# Tuning an antibody Fv against a clostridial protein

The target is a predicted transcriptional regulator from Clostridia: MISYKPLFETMSAKGITSYALFKKGFPKATYYSIRKGNSVSTNTINQLCKILKCSVSDIIEYVEDEE

The starting Fv, numbered sequentially along each chain: VH: QVQLVQSGAEVKKPGSSVKVSCKASGGTFKYAATSWVRQAPGQGLEWMGRIIPIFGETNYAQKFQGRVTITADKSTSTAYMELSSLRSEDTAVYYCARISFREDDYNGVYYLTVWGQGTAVTVSS VL: DIQMTQSPSSLSASVGDRVTITCRASQSIDTRLSWYQQKPGKAPKLLIYAASSLQSGVPSRFSGSGSGTDFTLTITSLQPEDFATYYCQQGANEILTFGQGTKVEIK

All structures and effects on binding described here are computed predictions, not measurements.

## The aromatic contacts and their partners

The first design combines heavy F55→R and E57→A, and predicted binding is sharply reduced. In the starting Fv, our initial reference, heavy F55 in CDR-H2 rests against target T10, K14, C54 and D58, while heavy E57 forms a salt bridge with target K14. The mutant cannot be placed reliably on the target. Removing an acid and adding a positive charge beside a lysine is plausibly unfavorable, as is losing the ring, but these effects cannot be separated.

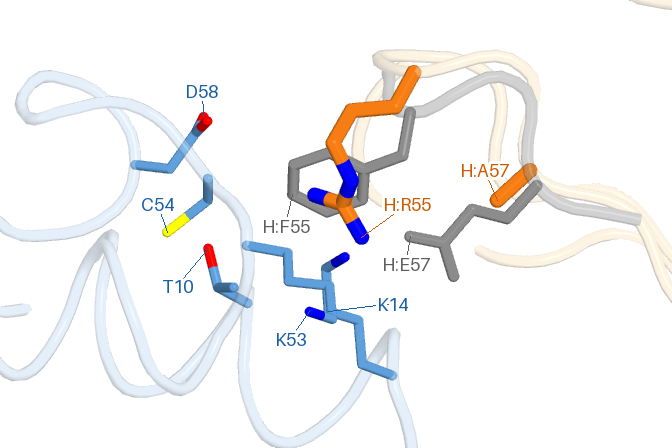
Heavy F55→R and E57→A are overlaid on the reference pose near target T10, K14, C54 and D58, with old side chains gray, new ones orange and target residues blue. Here and below, any dashes link polar atoms that lie close in one sampled model; the text follows the consensus of the predictions, so the two can differ.

With heavy I52→M and F101→N, the modelled interface deteriorates severely. Heavy I52 normally touches target A13 and K14, and heavy F101 in CDR-H3 covers target S12, G15 and T17, where a helix gives way to a loop. No dependable pose remains. A small, polar asparagine is probably a poor substitute for that broad ring, though the flexible methionine may also contribute.

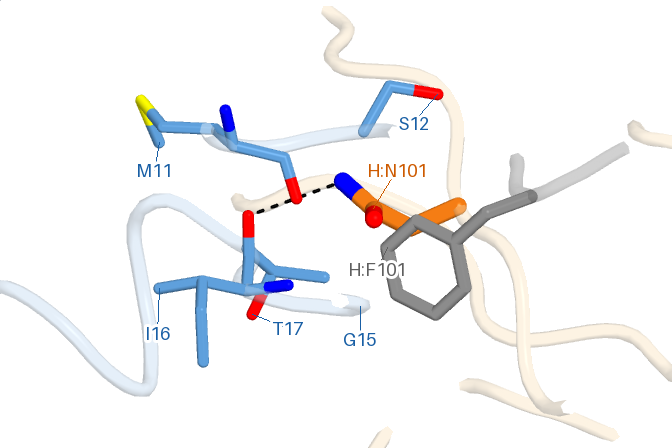
Heavy F101→N is shown beside target S12, G15, I16 and T17.

Pairing heavy Y31→Q with Y106→R is predicted to impair binding. In the reference, heavy Y31 in CDR-H1 lies against target E9, T10 and D58 and hydrogen-bonds to that aspartate, while heavy Y106 meets target Y19. Both replacements can form hydrogen bonds but lack an aromatic ring, which may explain the loss. Their own contacts are unknown because the pose is uncertain.

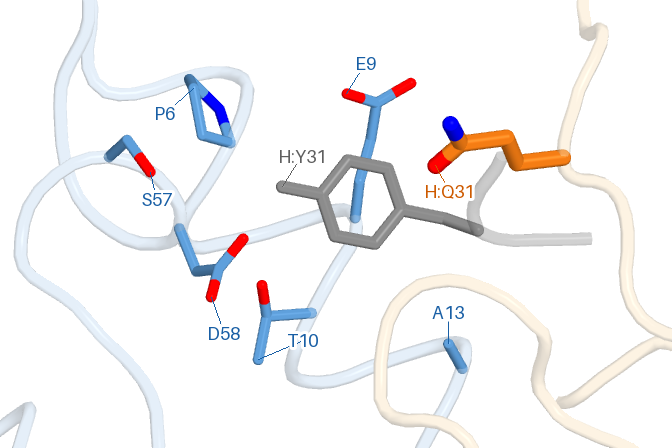
Heavy Y31→Q is overlaid on the reference pose near target E9, T10 and D58.

Heavy F55→H, on its own, is predicted to destabilize the complex greatly. The packing against target T10, K14, C54 and D58 gives way to an ill-defined arrangement. Here the effect belongs to one mutation. Histidine is aromatic but smaller and more polar than phenylalanine, suggesting that this site prefers a nonpolar face against the threonine methyl group and the lysine's carbon chain.

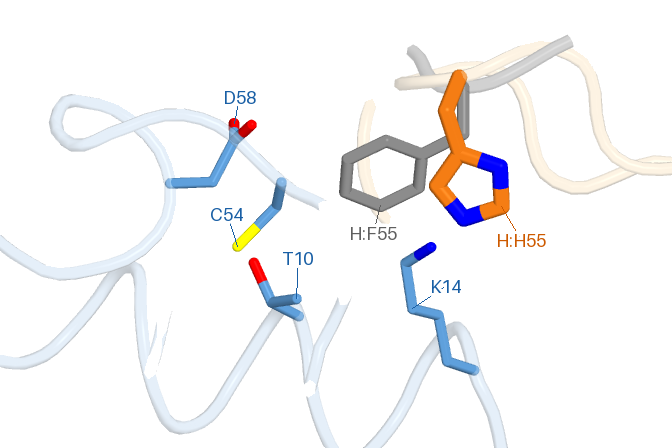
Heavy F55→H is superimposed on the reference pose among target T10, K14, C54 and D58.

When heavy F55→H comes with E103→R, predicted binding again falls far below the reference. Heavy E103 ordinarily sits against target T17 and S18, hydrogen-bonding to the serine's backbone and side chain. Arginine cannot accept hydrogen bonds as glutamate does, and no trustworthy pose emerges. Since the histidine alone causes a large loss, however, we learn little about the arginine.

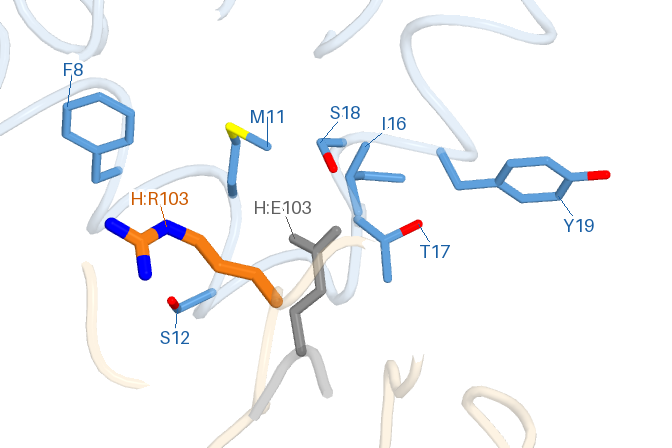
Heavy E103→R appears near target T17, S18 and Y19.

## In and around CDR-H3

Heavy E103→T with Y106→V leaves predicted binding essentially unchanged, and the starting Fv remains the reference. The threonine gives up the hydrogen bonds to target S18 and only grazes target T17. The valine still meets target Y19, whose backbone gains a hydrogen bond with that of heavy D105. This bond may offset what is lost, and neither original side chain appears indispensable.

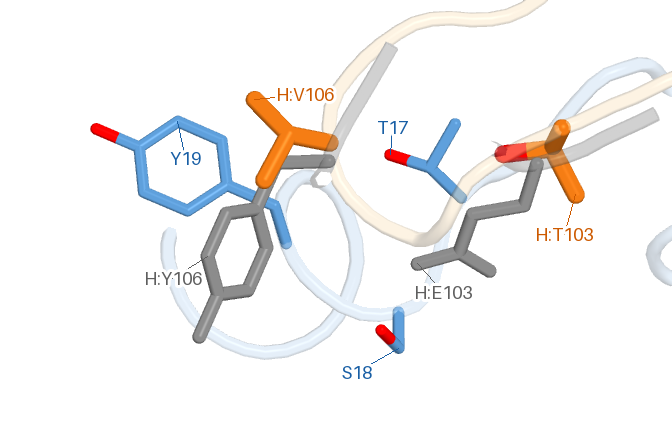
Heavy E103→T and Y106→V are shown with target T17, S18 and Y19.

The next design carries heavy N107→L and V109→I, and the modelled interface improves, making it the new reference. Like the asparagine before it, heavy L107 merely brushes target T17, and heavy position 109 makes no lasting target contact in either form. Nearby, heavy Y106 gains packing against target F22. The more hydrophobic pair may adjust how the loop sits, but neither mutation can be credited individually.

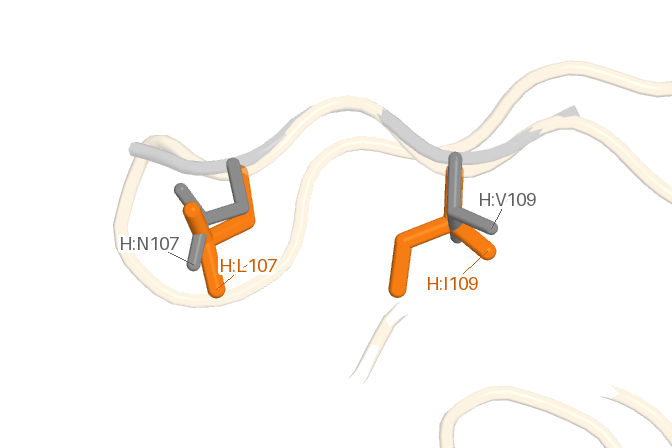
Heavy N107→L and V109→I are shown with no target residue close enough to draw.

On this background, heavy F101→L with L107→E is predicted to impair binding severely. In the reference, heavy F101 covers target S12, G15 and T17 and hydrogen-bonds through its backbone to that serine, whereas heavy L107 hardly reaches target T17. The mutant has no well-defined placement. Leucine keeps the hydrophobicity without the flat ring, so shape may matter, although the new charge could also be responsible.

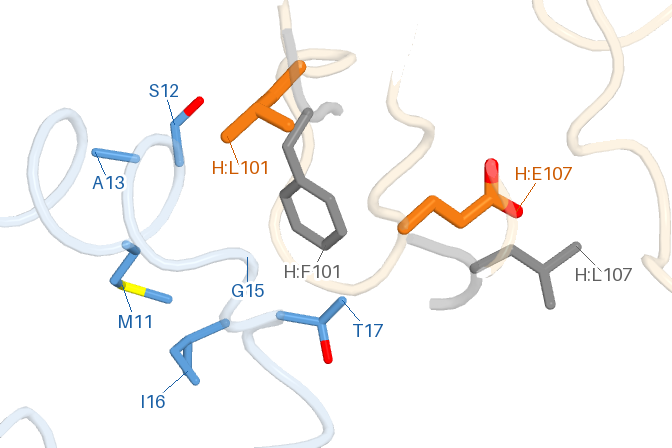
Heavy F101→L and L107→E are overlaid on the reference pose beside target S12, G15 and T17.

Heavy T34→I and R102→I together are predicted to stabilize the complex, and both pass into the reference. Neither position holds a consistent target contact before or after, and heavy Y106 even loses its packing against target F22. The contacts do not explain the gain. One possibility is that the isoleucines help support the antibody's own loops.

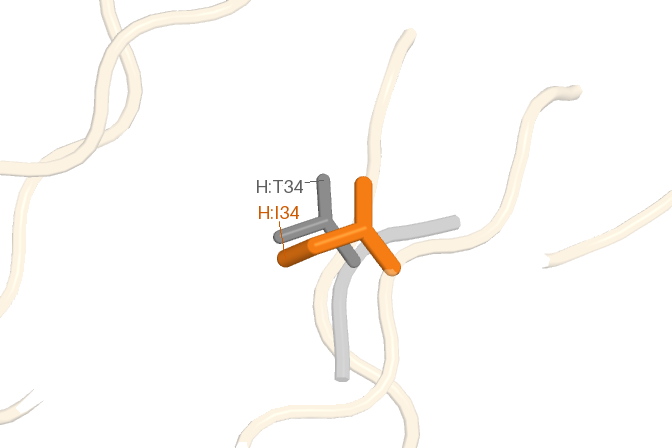
Heavy T34→I is shown with no target residue within drawing range.

After heavy Y106→S and Y110→R, predicted binding is about the same, so neither is kept. The serine still touches target Y19, while the arginine exchanges tyrosine's packing against target G15 for a hydrogen bond to that glycine's backbone. Elsewhere, heavy Y31 gains packing against target D58, and heavy F101 loses its backbone hydrogen bond to target S12. These exchanges seem to balance.

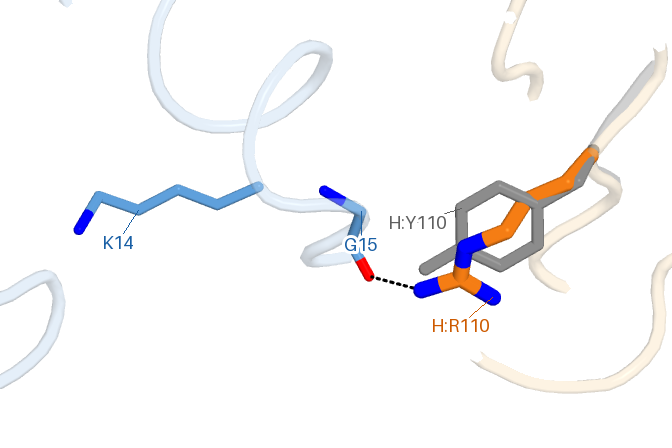
Heavy Y110→R appears beside target K14 and G15.

Combining heavy Y31→N with F101→E makes the modelled interface deteriorate drastically. In the reference, heavy Y31 lies against target E9 and T10 and hydrogen-bonds to target D58, while heavy F101 spans target S12, G15, I16 and T17. With both rings gone, no credible pose is found. Asparagine may be too short to reach the aspartate, and burying glutamate against an uncharged patch is likely to be costly.

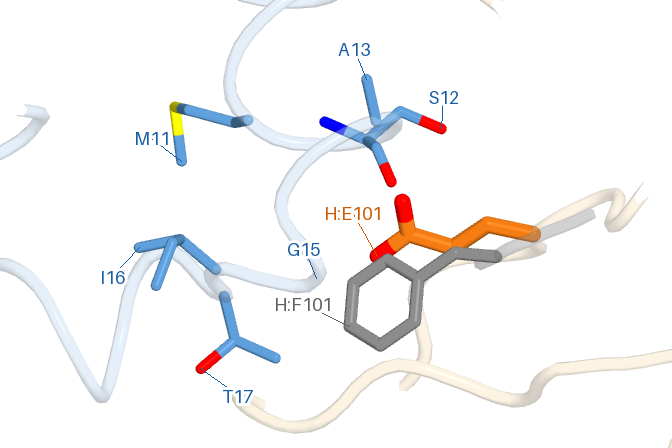
Heavy F101→E is superimposed on the reference pose near target S12, G15, I16 and T17.

The single mutation heavy D104→S has no appreciable effect on predicted binding and is not carried forward. Neither side chain engages the target steadily, although heavy Y31 picks up packing against target D58. The negative charge here apparently contributes little.

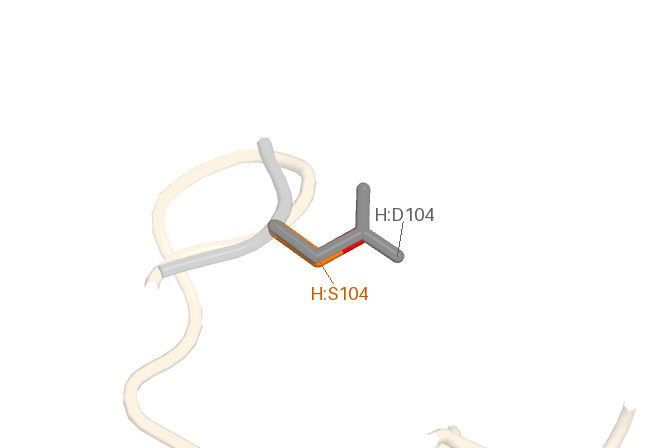
Heavy D104→S is shown without target residues, none being near enough to draw.

## Along the target's helix and adjoining loop

A design with heavy F55→D and Y106→R shows reduced predicted binding. The arginine retains contact with target Y19, while the aspartate trades phenylalanine's broad packing for a salt bridge to target K14. Heavy E57 loses its own bridge to that lysine, and heavy Y31 loses its hydrogen bond to target D58. Heavy K30 now pairs with target D58 and heavy I54 touches target T10, but these gains apparently fall short. A new salt bridge may simply displace an existing one, leaving the lost packing uncompensated.

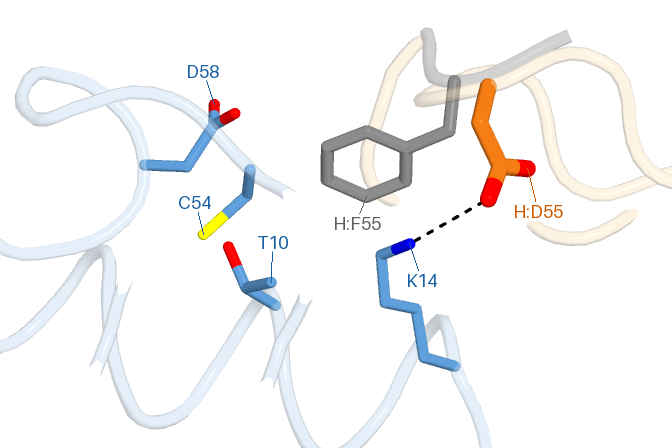
Heavy F55→D is shown among target T10, K14, C54 and D58.

Heavy F101→Q plus Y110→H is predicted to destabilize the complex profoundly. Both original rings touch target G15, with heavy F101 also covering target S12, I16 and T17, and the mutant's position is too uncertain to assign contacts. Glycine leaves the backbone exposed for a flat ring to lie on, which glutamine probably does less well. The histidine's share of the loss is unresolved.

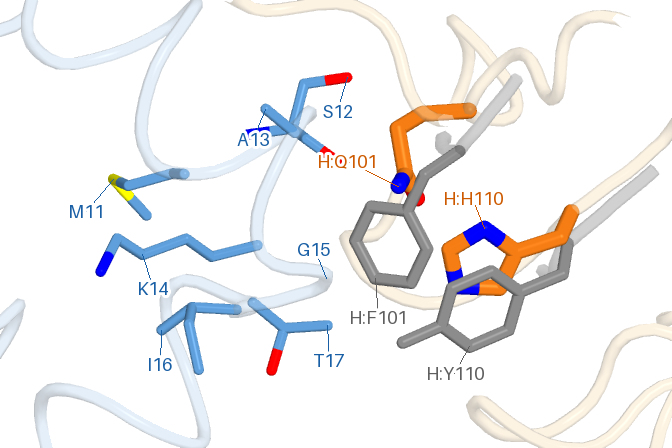
Heavy F101→Q and Y110→H are overlaid on the reference pose near target S12, G15, I16 and T17.

Heavy A33→V is predicted to improve binding and joins the reference. The alanine in CDR-H1 scarcely reaches target A13, whereas valine packs against it. Its extra methyl groups probably fill a small gap beside this nonpolar helix residue, which heavy I52 also touches.

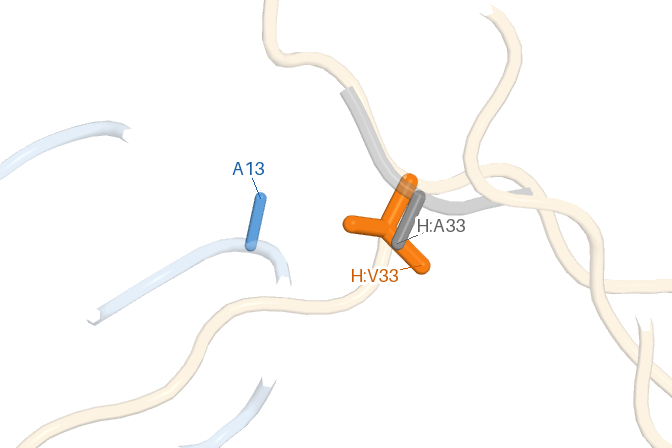
Heavy A33→V is shown next to target A13.

## The whole interface

The best design carries heavy A33→V, T34→I, R102→I, N107→L and V109→I, with the light chain unchanged. Its interface is modelled with confidence, and predicted binding is greatly improved over the start.

Its sequence is: VH: QVQLVQSGAEVKKPGSSVKVSCKASGGTFKYAVISWVRQAPGQGLEWMGRIIPIFGETNYAQKFQGRVTITADKSTSTAYMELSSLRSEDTAVYYCARISFIEDDYLGIYYLTVWGQGTAVTVSS VL: DIQMTQSPSSLSASVGDRVTITCRASQSIDTRLSWYQQKPGKAPKLLIYAASSLQSGVPSRFSGSGSGTDFTLTITSLQPEDFATYYCQQGANEILTFGQGTKVEIK

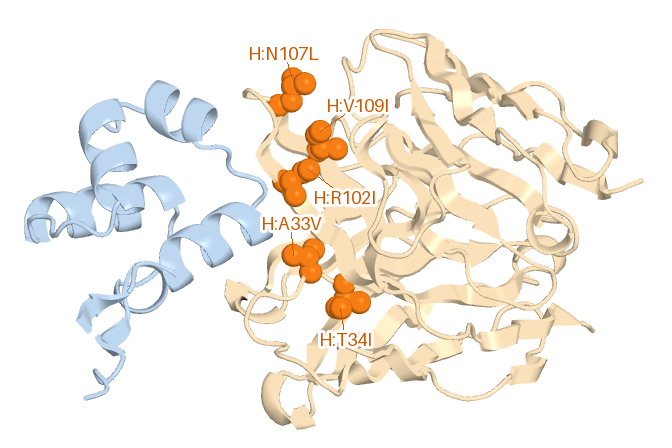
The final complex shows the target in pale blue and the binder in pale orange, with side chains that differ from the start as orange spheres.

The predictions favor phenylalanine at heavy 55, against target T10, K14, C54 and D58, and at heavy 101, across target S12 and G15 to T17. Every design replacing either ring fares worse, although only heavy 55 is tested alone. They also favor retaining heavy Y31 by target D58, heavy E57 by target K14 and heavy I52 by target A13, on the weaker evidence of paired mutations.

Predicted gains come from branched, nonpolar side chains around this core: valine at heavy 33 against target A13, and the pairs at heavy 34 and 102 and at heavy 107 and 109, which seem to act indirectly. Heavy 103, 104, 106 and 110 tolerate some substitutions without benefit. What the predictions discourage is exchanging the central rings for smaller, polar or charged residues, even when the exchange offers a salt bridge.